User: The target is a bacterial PpiC domain-containing protein, or one domain of it: MLAGEMRARYILVETEASARKILEKMAQGADFSQLAQQLSIAPNAKQGGDLGFFGPGELMPEIEEVVVKLKVGELSPVVELPVGYIVVQRLN

The starting design is a 93-residue minibinder: MSVFERFLRLMEEPDPSEEELDELEEIIEEYERMLAEHGSPDADVLAEMYEEYPALRERVARDPETAREAFLLLIQDAKIRLRNVRRARRRRR

Folding the sequences together gives this model.
Amino acid sequence: MLAGEMRARYILVETEASARKILEKMAQGADFSQLAQQLSIAPNAKQGGDLGFFGPGELMPEIEEVVVKLKVGELSPVVELPVGYIVVQRLN
Amino acid sequence: MSVFERFLRLMEEPDPSEEELDELEEIIEEYERMLAEHGSPDADVLAEMYEEYPALRERVARDPETAREAFLLLIQDAKIRLRNVRRARRRRR
């Protein structure tokens, strides 16, 4: 891990309603990695939505701005992207 | 399968081989050149993106810049994955 790097995981789904349901399931104690494997349409679904470590400027500013504001372990609200809707969890 | 389908399959692979990582890197470089030269995915890539992300078509119709943004996002994801996998393997040696 290099200085200034963060780590996150995310679940990408097609609709806002599906993303909101993921937040509801997480509030009920569901496992993020299992939800990603079952529901995410992102390429990293099989890795539990794990994006890995990334540095400043490596992601779209819209995503980076969301992650920077999260505490470690915290979930984002639903975020709209060009390819769908995501929920992001900061891991480091 | 198309280059785009292969690109996604390489990112989906939980334990890619060195050859698969090299292949992913080559596709990333091709896509970066496409963006540098044209500012957007070409028509063939965009059609494949629509197949994989059905909501993208409507979004591009509303704002054509969305095509470039979606493509860049996928490229950034792949670059981060490539670096992270290679870093983890270097630590195991």

Where does it sit?

Advisor: Mainly its fifth helix lies across the target's strands and loops, around Y10, P43, L51 to M60, and P82. All structures and rankings here are computed, not measured. Each design mutates the binder's parent sequence, the best so far, and is compared with it.

User: What about D to E at position 77 with N to G at position 84?

Advisor: The design ranks about the same, so the parent stays. In helix 5, E77 keeps the hydrogen bond to target Y10 and adds contact with Y10 and L51. G84 gives up asparagine's hydrogen bond to the target's F53 backbone.

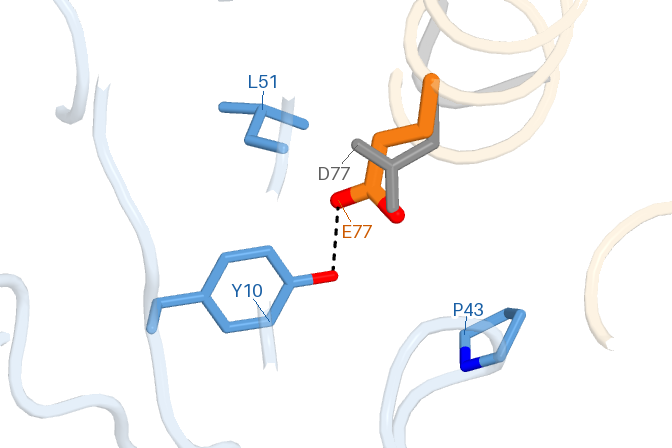
D to E at position 77 near target Y10, P43 and L51, with the old side chain gray, the new orange and target residues blue. Here and below, any dashes link polar atoms that lie close in one sampled model; the text follows the consensus of the predictions, so the two can differ.

User: And L to F at position 74?

Advisor: Predicted affinity is essentially unchanged. This helix 5 leucine has no steady target contact. Phenylalanine reaches target V83, but binder Y53 loses its contact there, suggesting a trade.

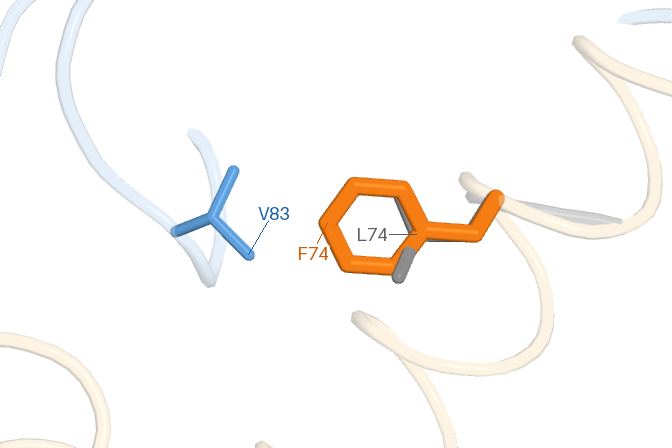
L to F at position 74, with target V83.

User: E to Q at position 13, plus R to H at position 81?

Advisor: It ranks level with the parent. Loop position 13 only grazes target Q47 either way. The shorter H81 loses arginine's contact with Q47, while binder P14 gains one.

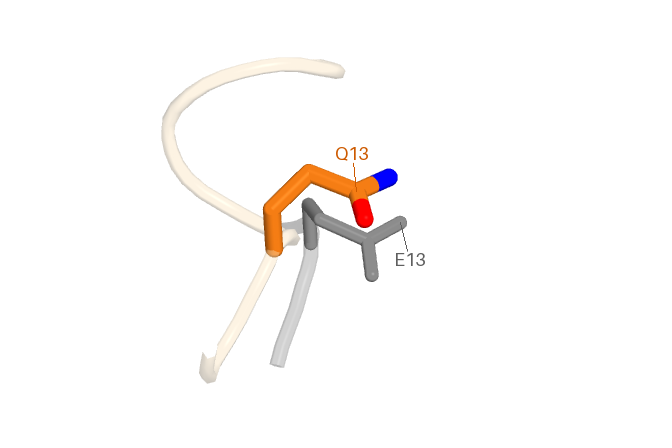
E to Q at position 13, with no target residue close enough to draw.

User: E to D at position 12 and P to S at position 54?

Advisor: The ranking hardly moves. In helix 1, D12 exchanges contacts with target P43 and Q47 for a salt bridge to K46. In helix 4, S54 loses proline's contact with target E14.

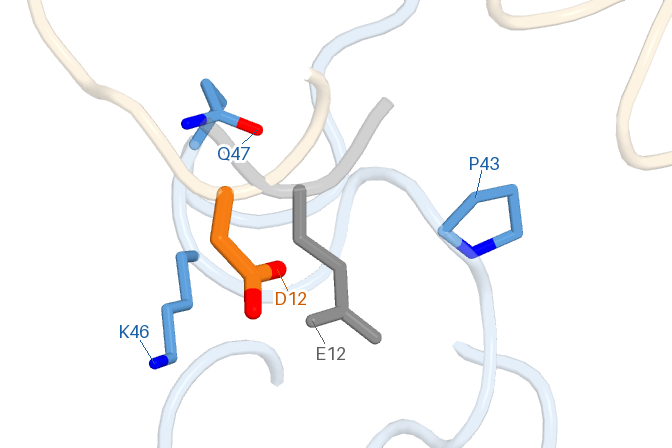
E to D at position 12, with target P43, K46 and Q47.

User: What does N to Q at position 84 do?

Advisor: Predicted affinity is far lower. Asparagine rests against target G52 and hydrogen-bonds to the F53 backbone, whereas glutamine only brushes D50 and G52. Since the glycine design tolerates losing that bond, the extra length is the likelier problem.

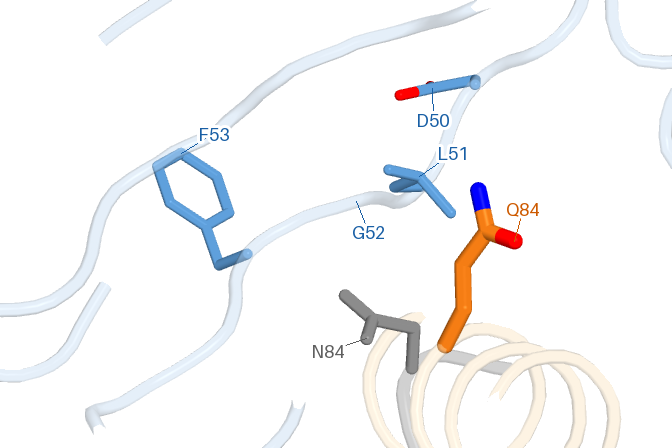
N to Q at position 84, with target D50 to F53.

User: R to E at position 59 with N to Y at position 84?

Advisor: This ranks far worse, and the complex is too uncertain to read new contacts from. Reversing the charge in helix 4 would remove the salt bridge to target E80, and tyrosine may crowd target G52. Either could be responsible.

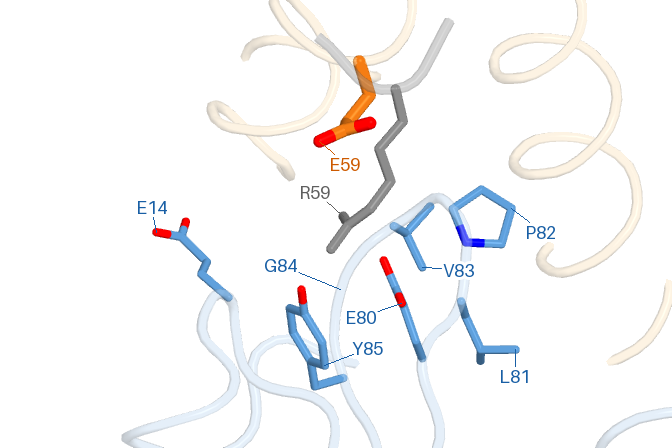
R to E at position 59, with target E14 and E80 to Y85.

User: R to Y at position 91?

Advisor: It makes no real difference to the ranking. Both side chains, near the end of helix 5, merely skim target M1.

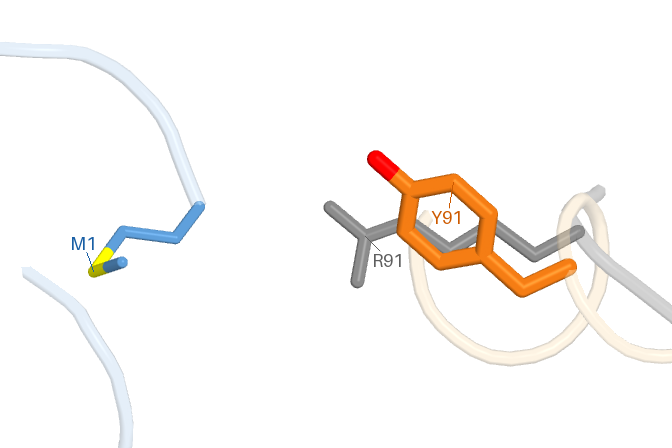
R to Y at position 91, with target M1.

User: Y to A at position 53?

Advisor: The design ranks better and becomes the parent sequence. This loop tyrosine lies against target L12 and V83, while alanine only grazes E14 and I41. Binder A55 and M11 gain backbone hydrogen bonds to target E14 and Q47 respectively, although binder R59 loses its salt bridge. Removing the ring may let the binder settle more favorably.

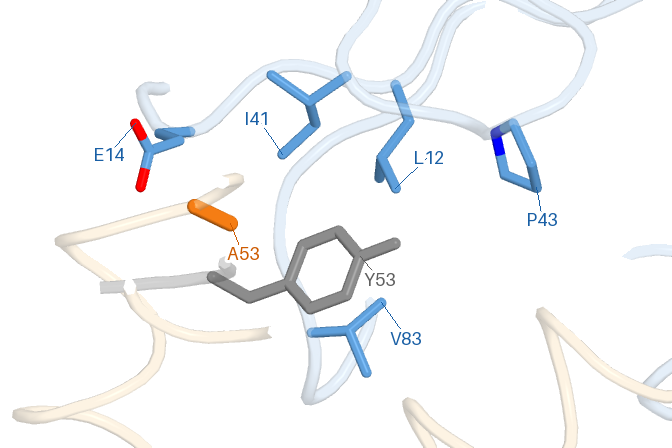
Y to A at position 53, with target L12, E14, I41, P43 and V83.

User: L to F at position 8 and P to A at position 14?

Advisor: Predicted affinity holds steady. F8 in helix 1 meets target P43 more fully than leucine, but binder M11 loses its hydrogen bond to target Q47. Loop position 14 remains peripheral.

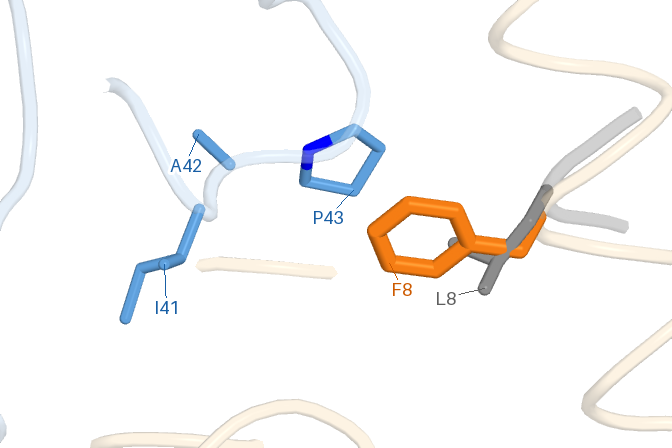
L to F at position 8, with target I41, A42 and P43.

User: E to Q at position 12 with A to V at position 70?

Advisor: The pair ranks far worse. Q12 loses its charge and shifts from target K46 to P43, while helix 5 position 70 still touches target V83. The backbone bonds from binder M11 and A55 disappear. Valine's bulk may displace the binder, but neither mutation is isolated.

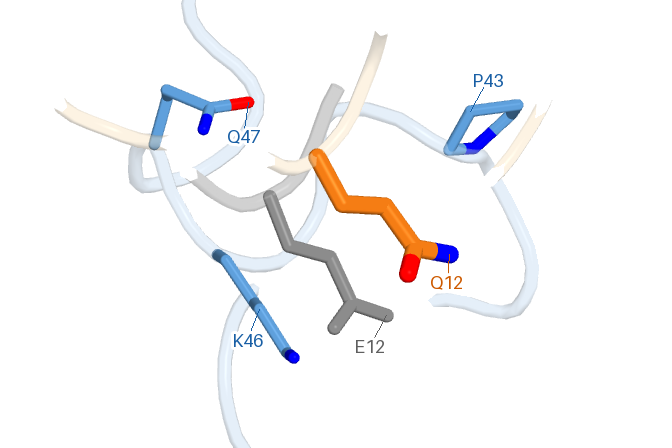
E to Q at position 12, with target P43, K46 and Q47.

User: T to I at position 66 and Q to K at position 76?

Advisor: Predicted affinity is higher, and both helix 5 mutations enter the parent sequence. Like threonine, I66 touches target P82 and V83, plausibly a better nonpolar match. K76 hydrogen-bonds to the target's G57 backbone instead of M60's, and lies against M60, as binder L72 now does. The credit cannot be divided.

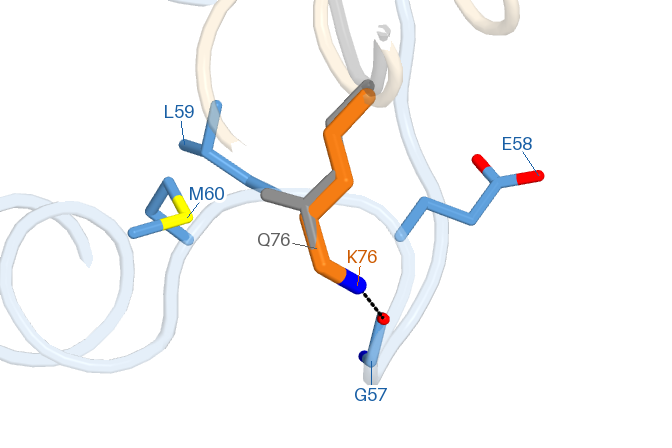
Q to K at position 76, with target G57 to M60.

User: E to L at position 52 plus R to K at position 59?

Advisor: It ranks about even. Position 52 in helix 3 stays at the fringe of target I41. Lysine loses arginine's hydrogen bonds to the target's E14 and P82 backbones, so these seem dispensable here.

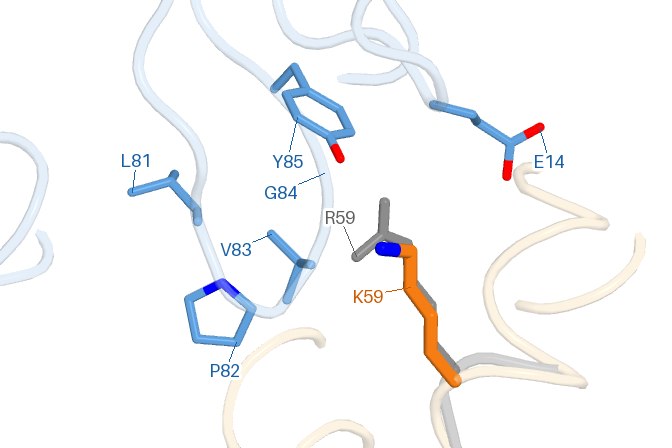
R to K at position 59, with target E14 and L81 to Y85.

User: E to D at position 12 with N to V at position 84?

Advisor: Predicted affinity is much lower. D12 again forms a salt bridge with target K46. Branched V84 cannot make asparagine's hydrogen bond, and binder I80 loses target F54. Since an earlier design tolerates D12, valine is the likelier cause.

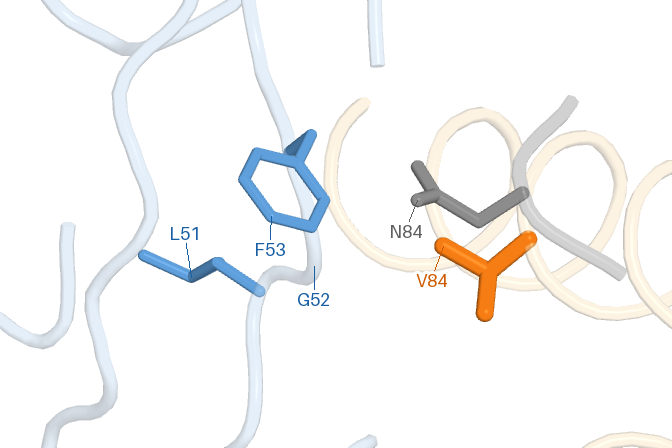
N to V at position 84, with target L51, G52 and F53.

User: R to H at position 59 and I to M at position 80?

Advisor: The design ranks far below the parent. H59 loses arginine's backbone bonds and scarcely reaches target P82. In helix 5, M80 keeps target F54 and L59 but trades E58 for L51, while binder D77 and N84 lose contacts. Either mutation could be the cause.

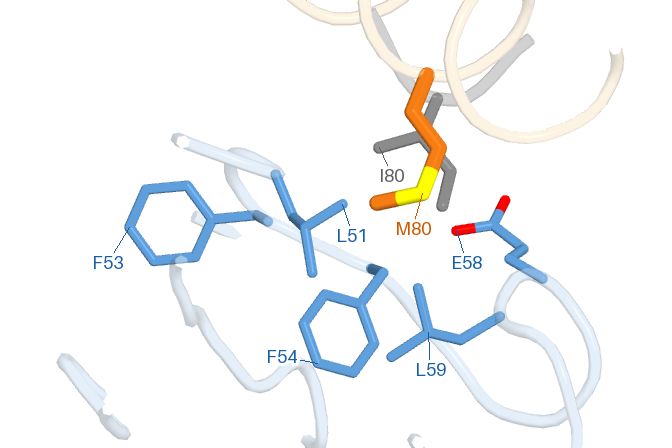
I to M at position 80, with target L51, F53, F54, E58 and L59.

User: I to Y at position 66?

Advisor: This ranks much worse. Tyrosine still touches target P82 and V83, but binder R59 and K76 lose their bonds to the target's E14 and G57 backbones respectively. The ring probably needs more room than threonine or isoleucine.

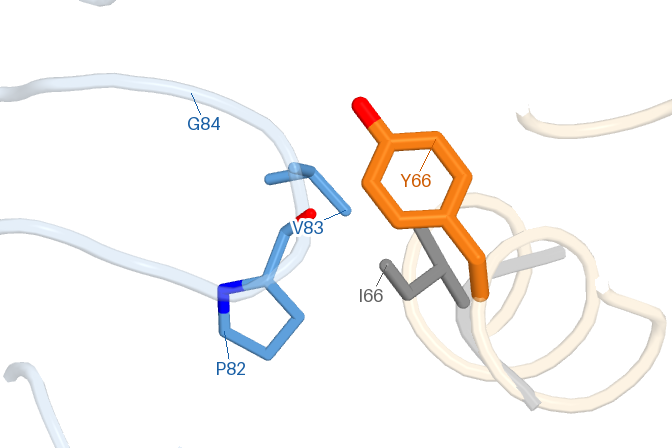
I to Y at position 66, with target P82, V83 and G84.

User: E to K at position 69?

Advisor: Predicted affinity stays about the same. This helix 5 residue keeps its contact with target P82 and gains a salt bridge to E62, perhaps too exposed to water to matter.

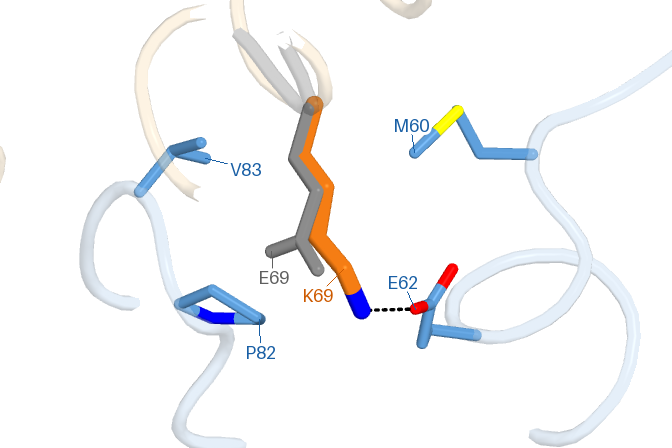
E to K at position 69, with target M60, E62, P82 and V83.

User: Which design is best overall?

Advisor: It carries Y to A at position 53, T to I at position 66 and Q to K at position 76. It ranks far better than the start, with a confidently predicted interface: MSVFERFLRLMEEPDPSEEELDELEEIIEEYERMLAEHGSPDADVLAEMYEEAPALRERVARDPEIAREAFLLLIKDAKIRLRNVRRARRRRR

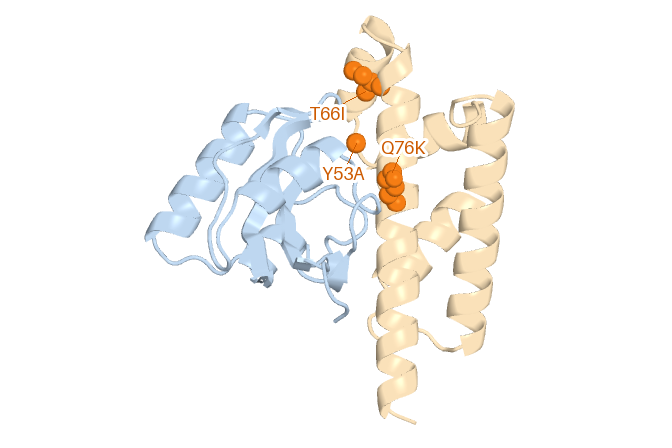
The final complex, with the target pale blue, the binder pale orange and mutated side chains as orange spheres.

User: What does this target want from a binder?

Advisor: The predictions favor a helix with well-fitted nonpolar side chains: I66 against target P82 and V83, L72 and L73 against M60, and I80 against F54 and L59. Polar binder residues complete it: K76 bonds to the target's G57 backbone, D77 to Y10 and N84 to the F53 backbone, while R83 and R87 pair with target E5.

They also favor a small residue at binder position 53, with backbone bonds from binder M11 and A55. Arginine or lysine suits position 59, and an acidic residue appears safest at 12. Avoid tyrosine at 66 and longer or branched side chains at 84. Valine at 70, methionine at 80, and glutamate or histidine at 59 are suspect, though each appears only in a pair. Added contacts at positions 8, 69 and 74 bring no clear predicted gain.